# Designing a nanobody against ribosome maturation factor RimM

The starting design is a 113-residue nanobody that sits against the bacterial ribosome maturation factor RimM, mainly through its CDR2 and CDR3 loops. All structures and binding outcomes here come from computer prediction rather than from experiments.

Target sequence: MAESAGGLLWAGKIVAPHGLKGGLKVRTSPDRFPLLENCRRLVLRHADGRLDPRQVMLAAAGKKGFFLRLRDVEEIDEAEKLCGCDILIDPAEIPEDPRDDRYPFKLIGLSVVDGRLGDLGTVEDFFTTAAHGILVVEGRFGEVLIPAIGRFLTEIDRERGIIVADLPEGLVATE

Starting design: QVQLQESGGGLVQPGGSLRLSCAASGTDRPILALGWYRQAPGKERELVASIFGDDFTEYAESVEGRFTISRDNVKNTLYLQMNSLKPEDTAMYYCRDDRRRSWGQGTQVTVSS

This is the structural model for those sequences.
């Protein structure tokens, strides 16, 4: 799986042209759909690592995947040249509104501090399970996976860049 | 790639017990979010129990008090102890690495009189 890089969040991979007029078929996971559906700008990462900012003209989920149209990609030949690129999204484009389904990705980059264990590290990613969302935190205990529920995440202070946590015993692997 | 292999399923009478195992391989790092799921015939797959970190656990309401999820980090193995089994517990049981979205192949549990 391609990963986030340089403060940008991985959102999918272009895998095929879609149609004759420059549409693009994207392979991704459903937890990335909120990022893709409402982004206005994204960054393509080419196989050689080159970053290629693009404007989104159309983004839509379909039965067989996710589809994009990008500015200045208007023919199938152009779309074919983009196959294999990773799609990255700048977290700065995510709204600050906690009610937006993209808001959990806005928490990436914040430090998590637990009342008992102290600094757990930085939120690096977010994913979902059948039960709830999960924050991926990386720090001095290694990777820590935290259910994103109010009982555990007691305060989010975006001005200080801190999430205050009250985690139950056993949630953090300390061995 | 993480690989998961379930075992321990079988046929058991109502009120009986089974212990499922899920052996994990293909990684040097601890798997920190593991779950047991089940799928009965004609139904959607549902979460049964989850374990996070060392031993933080959560259970579906239908199994709470009867099932216990645990793991052995030395053997890199996830367990589901199932007690007081009921016919409605009949299903194919799967383990999953929730972080990597990887599934095992499943093991059948059948509870019938």
């Amino acid at each position: 799986m391609a990963e986030s890089a340089g403060g940008l969040l991985w959102a999918g991979k272009i895998v095929a042209p879609h149609g004759l007029k420059g549409g693009l078929k994207v392979r991704t996971s459903p937890d990335r759909f909120p990022l893709l559906e409402n982004c206005r700008r994204l960054v393509l990462r080419h196989a050689d690592g080159r970053l290629d900012p693009r404007q989104v003209m159309l983004a839509a989920a379909g039965k067989k995947g996710f589809f994009l149209r990008l500015r200045d990609v208007e023919e199938i030949d152009e779309a074919e040249k983009l196959c294999g690129c990773d799609i990255l999204i700048d977290p700065a484009e995510i709204p600050e509104d906690p009610r937006d389904d993209r808001y959990p990705f806005k928490l990436i980059g914040l430090s998590v501090v637990d009342g008992r264990l102290g600094d757990l590290g930085t939120v690096e990613d977010f994913f979902t399970t059948a039960a709830h969302g999960i924050l991926v935190v990386e720090g001095r205990f290694g990777e820590v996976l935290i259910p994103a529920i109010g009982r555990f995440l007691t305060e989010i202070d975006r001005e200080r860049g801190i999430i205050v946590a009250d985690l139950p015993e056993g949630l953090v692997a300390t061995e | 790639q993480v690989q998961l292999q379930e075992s321990g399923g079988g046929l058991v009478q109502p009120g009986g017990s089974l212990r499922l195992s899920c052996a994990a391989s293909g990684t040097d790092r601890p798997i920190l979010a593991l779950g047991w799921y089940r799928q009965a015939p004609g139904k959607e797959r549902e979460l049964v129990a989850s374990i996070f970190g060392d031993d933080f656990t959560e259970y579906a309401e239908s199994v709470e008090g009867r099932f216990t999820i645990s793991r052995d980090n030395v053997k890199n193995t996830l367990y589901l102890q199932m007690n007081s089994l009921k016919p409605e517990d009949t299903a194919m049981y799967y383990c999953r690495d929730d972080r990597r979205r990887s599934w095992g192949q499943g093991t059948q549990v059948t509870v019938s009189s």

Numbering runs sequentially along each chain and follows no antibody scheme.

In CDR2, the binder's Phe52 rests on the target's His132, Ile134, Pro147 and Leu171, and its Phe56 on the target's Phe152, Pro168 and Leu171. Between them, binder Asp54 and Asp55 form backbone hydrogen bonds with target Gly170. Further along, binder Glu58 hydrogen-bonds to target His132.

In CDR3, the binder's Arg99 lies across the target's Phe127, Val136 and Leu145 and forms a salt bridge with target Glu143. Binder Asp98 touches target Thr129, and binder Arg101 pairs with target Asp31. Leu32 in CDR1 and Leu47 in the framework add further packing.

Each candidate below carries substitutions in the binder and is compared with the current lead, the best design up to that point.

Candidate 1 changes Asp54 to Gln, Phe56 to Asn, Asp98 to Arg and Arg99 to Asp. According to the prediction, it binds far worse than the starting design. No reliable pose emerges, so only the old contacts can guide us. Asn56 replaces a ring that sat among hydrophobic target residues, and Asp99 would bring a negative charge toward target Glu143. Either could hurt, but their effects cannot be separated from the rest.

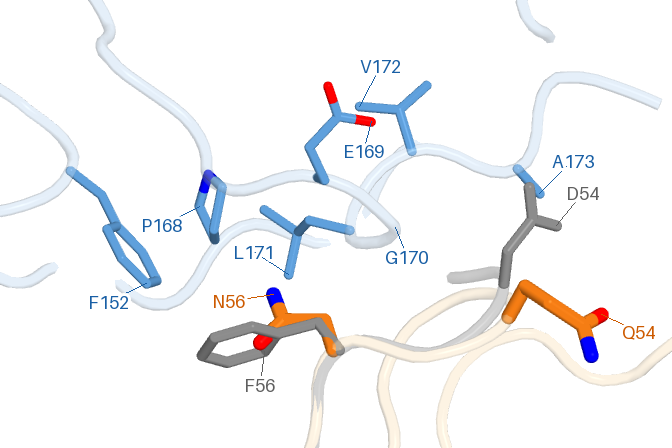
Asp54 to Gln and Phe56 to Asn, overlaid on the earlier pose near target Phe152 and Pro168 through Ala173, with old side chains gray, new ones orange and target residues blue. Only one of the repeated predictions is pictured each time, with dashes for its possible hydrogen bonds; only those that persist from model to model count as bonds in the text.

Candidate 2 changes Asp54 to Pro and Arg101 to Lys. With these substitutions, the predicted complex is tighter. Pro54 gives up the aspartate's hydrogen bonds to the target's Gly170 and Thr174 backbone and instead rests on target Leu171, Val172 and Ala173, a nonpolar stretch that plausibly suits its ring. Lys101 keeps the salt bridge to target Asp31, adds a hydrogen bond to the backbone of target Thr128, and no longer shows the arginine's close approach to the like-charged target Arg32. Either substitution could supply the gain, and both enter the current lead.

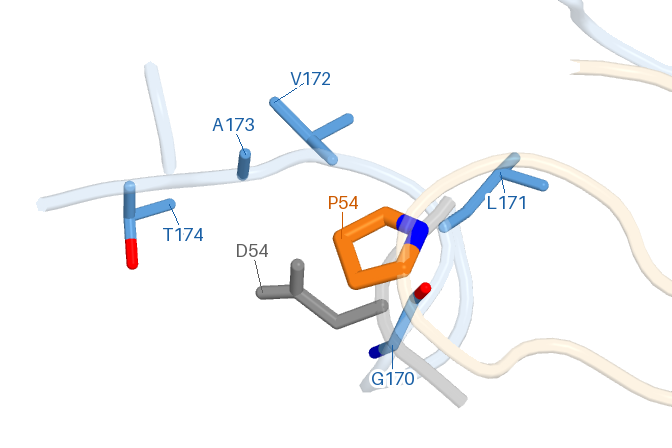
Asp54 to Pro, with target residues Gly170 through Thr174.

Candidate 3 changes Phe56 to Tyr. For binding the target, this is expected to make the design superior to the current lead. Both rings sit against target Phe152, Pro168 and Leu171, and both residues make a backbone hydrogen bond with target Gly170. The site evidently has room for the hydroxyl, though the contacts do not explain its benefit. Tyr56 is carried forward.

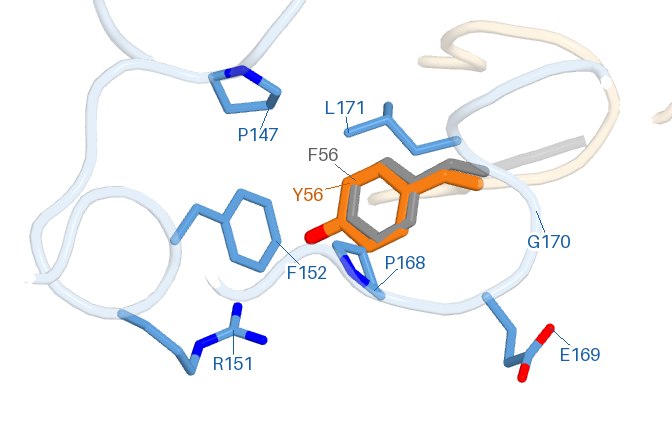
Phe56 to Tyr, with target Pro147, Arg151, Phe152 and Pro168 through Leu171.

Candidate 4 changes Asp55 to Thr and Arg99 to Ile. The prediction has it binding far worse than the current lead, with no dependable pose. Arginine offers both a long aliphatic stem for target Phe127, Val136 and Leu145 and a charged tip for target Glu143. Isoleucine is shorter and cannot make the salt bridge. That is a likely cost, although the branched Thr55 might also disturb the backbone pairing with target Gly170.

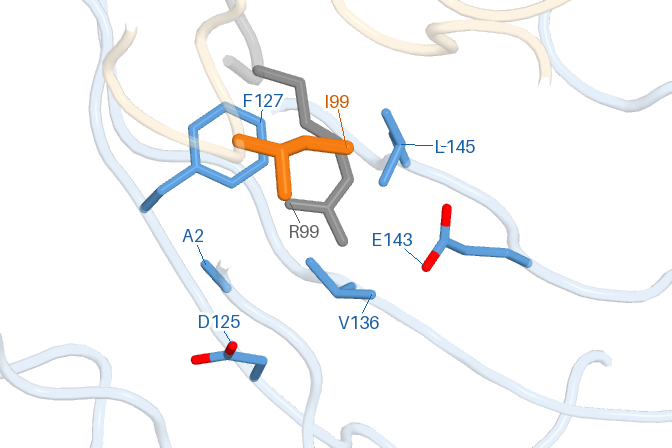
Arg99 to Ile, with target Phe127, Val136, Glu143 and Leu145.

Candidate 5 changes Tyr56 to Pro. Once it is introduced, the modelled complex is much weaker. Pro56 has no stable contact with the target, and the binder shifts: its Ala33 and Asp98 settle on target Phe127, while its Pro54 leaves target Leu171. Proline lacks both an aromatic ring and a backbone NH, and it restricts the chain, so it probably undermines packing and backbone pairing together.

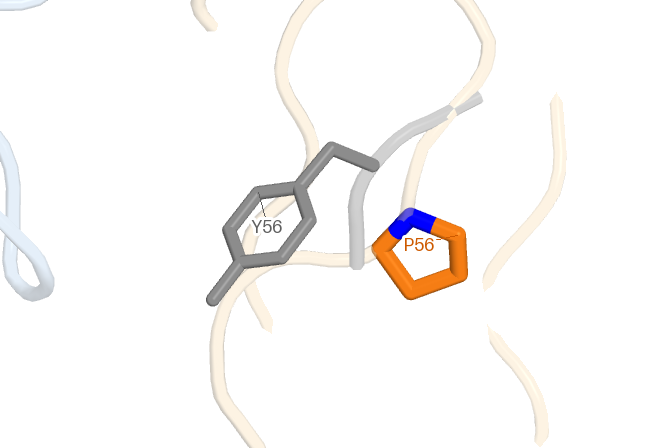
Tyr56 to Pro, with the old binder overlaid on the new pose and no target residue near enough to draw.

Candidate 6 changes Tyr56 to Leu. In predicted binding, it is far inferior to the current lead. Yet Leu56 still touches target Phe152, Pro168 and Leu171 and keeps the backbone bond to target Gly170, so the contacts alone do not account for the drop. A reasonable inference is that a broad, flat ring fits this surface better than a branched aliphatic group.

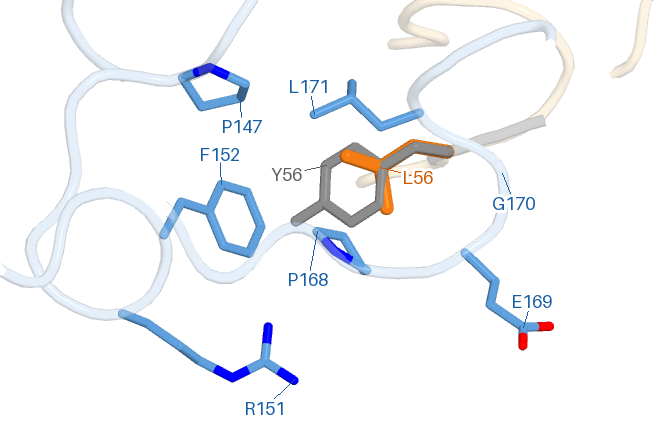
Tyr56 to Leu, with target Pro147, Arg151, Phe152 and Pro168 through Leu171.

Candidate 7 changes Tyr56 to Asp. This variant is computed to bind far worse than the current lead. Asp56 leaves the hydrophobic patch and hydrogen-bonds to target His132 as the whole binder moves. Binder Leu32 loses target Glu143, and binder Pro54 loses target Leu171. A small charged group is presumably costly to bury where the ring sat, and the new hydrogen bond does not appear to compensate.

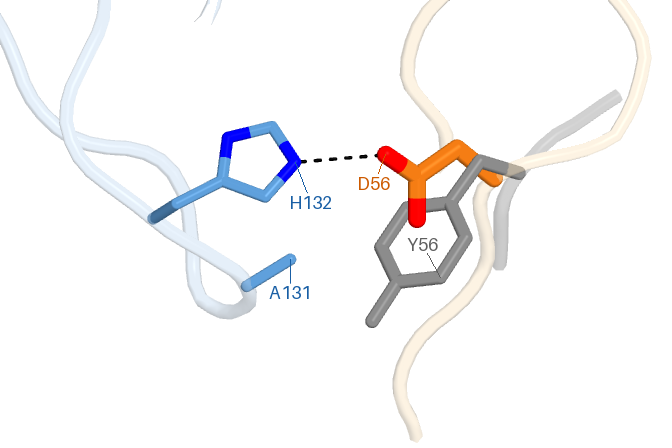
Tyr56 to Asp, with the old binder overlaid on the new pose, near target Ala131 and His132.

Candidate 8 changes Asp98 to Arg. With arginine here, the predicted complex is much weaker. Arg98 still touches target Thr129, but binder Leu47 loses its packing on target Ala130, and binder Glu58 its packing on target His132. The extra bulk or reversed charge may unsettle this side of the interface. This substitution was also part of candidate 1, and it proves unfavorable on its own here.

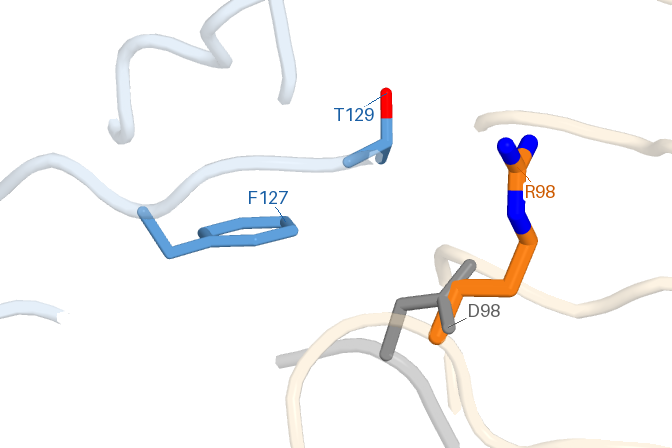
Asp98 to Arg, with target Phe127 and Thr129.

Candidate 9 changes Ala33 to Leu, Phe52 to Tyr, Asp55 to Ser and Asp98 to Glu. Together they are expected to make a better binder than the current lead. Ala33 only grazed target Phe127 and Leu145, whereas the larger Leu33 reaches target Ile134. Tyr52 keeps target Pro147 and trades target His132 and Ile134 for Leu171, which binder Pro54 no longer touches. Ser55 preserves the backbone bond to target Gly170, Glu98 stays on target Thr129, and binder Tyr37 now meets target Ala130. Better filling of the nonpolar surface may explain the gain, but no one substitution can be credited. All four join the current lead.

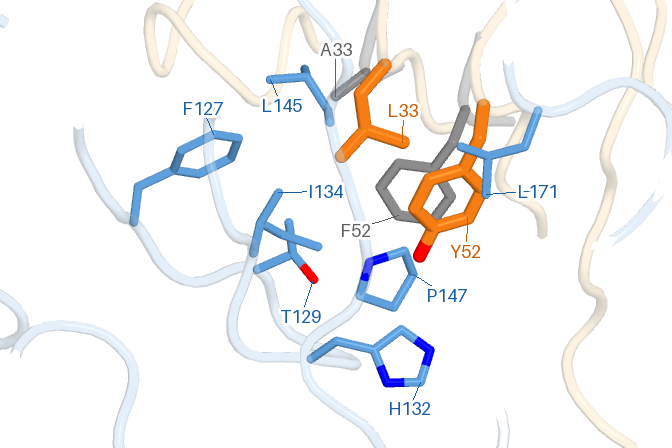
Phe52 to Tyr and Ala33 to Leu, with target Phe127, His132, Ile134, Leu145, Pro147 and Leu171.

Candidate 10 changes Tyr52 to Lys and Tyr56 to Trp. According to the prediction, it binds far worse than the current lead, and its placement is uncertain. Lys52 would put a charge where a ring covered target Pro147 and Leu171. Trp56 remains aromatic but may be too large for its site. The pair does not tell us whether tryptophan alone is tolerated.

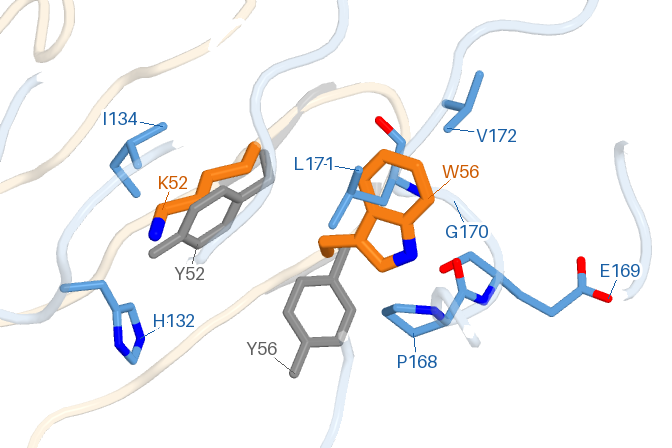
Tyr56 to Trp and Tyr52 to Lys, overlaid on the earlier pose near target His132, Ile134 and Pro168 through Val172.

Candidate 11 changes Tyr52 to Arg, Pro54 to Val, Ser55 to Tyr and Glu58 to Gln. When these are introduced, the computed complex is much weaker and has no trustworthy pose. Position 52 again takes a positive charge beside nonpolar target residues. The other substitutions alter the turn lying against target Gly170, Val172 and Ala173 and the partner of target His132, so the cause remains open.

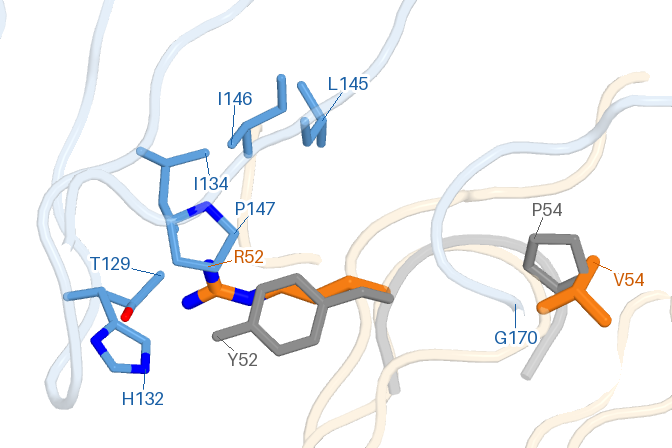
Tyr52 to Arg and Pro54 to Val, overlaid on the earlier pose near target His132, Ile134, Leu145, Pro147 and Gly170.

Candidate 12 changes Leu32 to Val, Tyr52 to Ile, Tyr56 to Lys and Arg99 to Asp. Its expected binding falls far below that of the current lead, and the binder cannot be placed reliably. Both CDR2 rings are gone, Val32 has less reach toward target Glu143 and Leu145, and Asp99 could repel that same glutamate. Several losses probably add up.

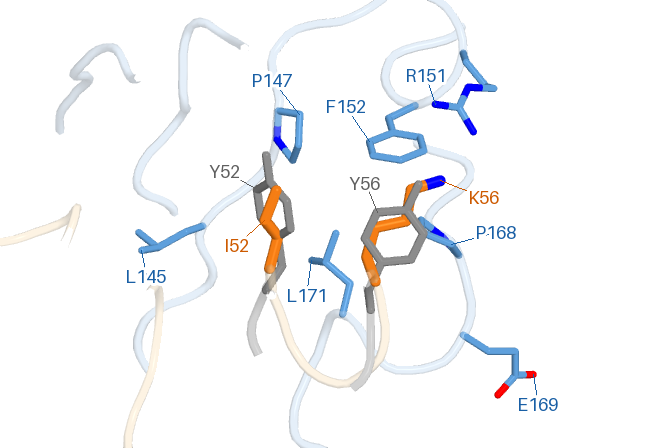
Tyr56 to Lys and Tyr52 to Ile, overlaid on the earlier pose near target Leu145, Pro147, Phe152, Pro168 and Leu171.

Candidate 13 changes Tyr52 to His and Tyr56 to Ile. The prediction has it binding worse than the current lead. His52 keeps target Pro147 and Leu171 and adds packing and a hydrogen bond to the backbone at target Leu145. Ile56, however, no longer reaches target Phe152, and the backbone bonds from binder positions 55 and 56 to target Gly170 disappear. Those losses point toward Ile56, though neither substitution is tested alone.

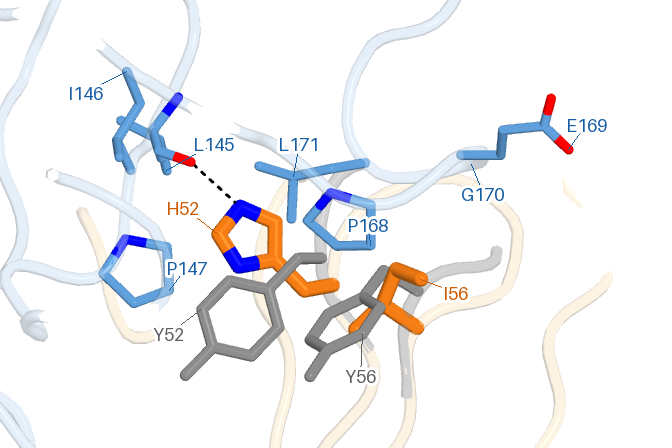
Tyr56 to Ile and Tyr52 to His, with target Leu145 through Pro147 and Pro168 through Leu171.

Candidate 14 changes Gly53 to Val, Pro54 to Thr, Tyr56 to Leu and Glu98 to Trp. With this set, the modelled complex is much weaker and lacks a credible pose. Leu56 was already unfavorable alone in an earlier lead. Gly53 only brushed target Gly170 and Leu171, but valine might crowd them or strain the turn. Thr54 and the bulky Trp98 could also contribute.

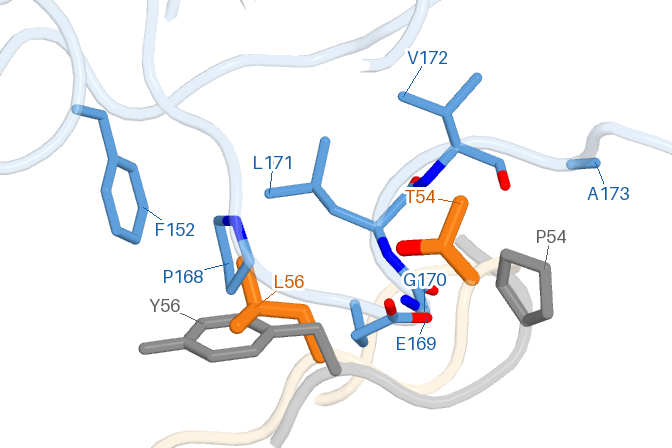
Tyr56 to Leu and Pro54 to Thr, overlaid on the earlier pose near target Phe152 and Pro168 through Ala173.

Candidate 15 changes Pro54 to Gly and Tyr56 to Lys. As a binder, it is predicted to be inferior to the current lead. Gly54 gains a backbone bond to target Gly170 but gives up the packing on target Val172 and Ala173. Lys56 keeps its own backbone bond and lies along target Pro168 and Leu171, yet misses target Phe152. Backbone pairing seemingly cannot replace the lost nonpolar contact.

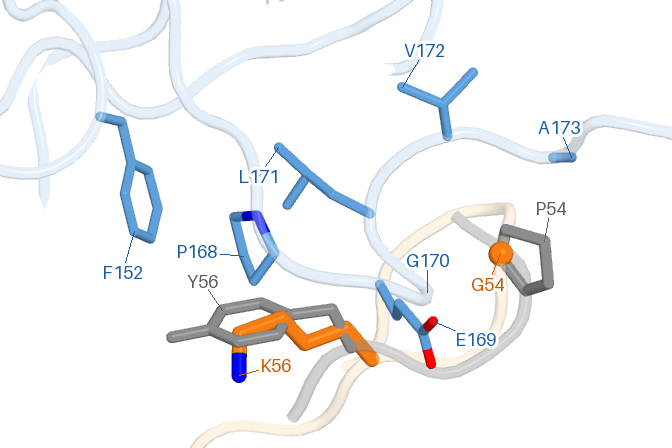
Tyr56 to Lys and Pro54 to Gly, with target Phe152 and Pro168 through Ala173.

Candidate 16 changes Ser55 to Leu and Glu98 to Leu. This variant is computed to bind worse than the current lead. Leu55 keeps the backbone bond to target Gly170 and also packs against it, while Leu98 stays on target Thr129. Elsewhere, binder Tyr37 and Leu47 both lose target Ala130, and binder Lys101 loses target Met1. The loss at target Ala130 echoes candidate 8, which also removed the acid at position 98, although Leu55 may share responsibility.

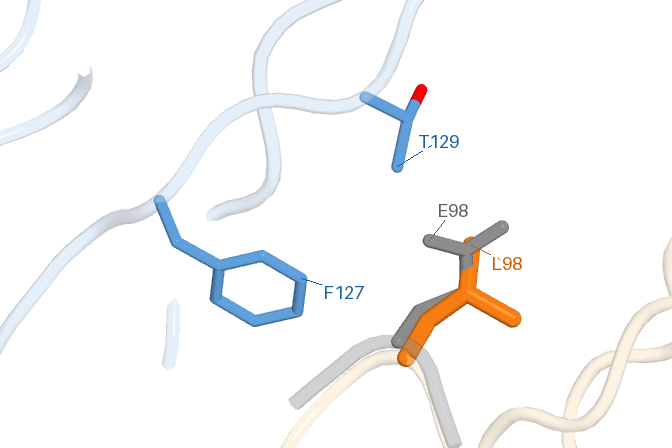
Glu98 to Leu, with target Phe127 and Thr129.

The best design overall is candidate 9. It carries Ala33 to Leu, Phe52 to Tyr, Asp54 to Pro, Asp55 to Ser, Phe56 to Tyr, Asp98 to Glu and Arg101 to Lys. Its interface is modelled with confidence, and it is predicted to bind far better than the starting design.

Final design: QVQLQESGGGLVQPGGSLRLSCAASGTDRPILLLGWYRQAPGKERELVASIYGPSYTEYAESVEGRFTISRDNVKNTLYLQMNSLKPEDTAMYYCRDERRKSWGQGTQVTVSS

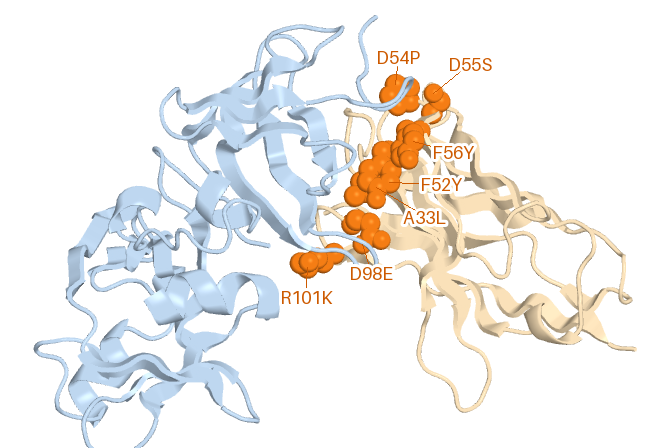
The whole final complex, with the target pale blue, the binder pale orange and the side chains that differ from the start as orange spheres.

The predictions favor a binder whose CDR2 covers the target's nonpolar surface while pairing its backbone with target Gly170. The clearest preference is at binder position 56, against target Phe152, Pro168 and Leu171: tyrosine does best, phenylalanine comes next, and leucine, proline and aspartate each do far worse than tyrosine. With less certainty, because they arrived in combinations, the predictions favor Tyr52 over target Pro147 and Leu171, Pro54 against target Val172 and Ala173, a small polar residue at 55, and Leu33 reaching target Ile134.

In CDR3, they favor an acid at 98 beside target Thr129, the long, positive Arg99 reaching target Glu143, and Lys101 paired with target Asp31. Leu32, Tyr37, Leu47 and Glu58 complete the binder's side of the interface. The predictions argue against losing the ring at 56 or placing arginine at 98. They also suggest avoiding a positive charge at 52 and any loss of Arg99, though those changes appear only alongside others.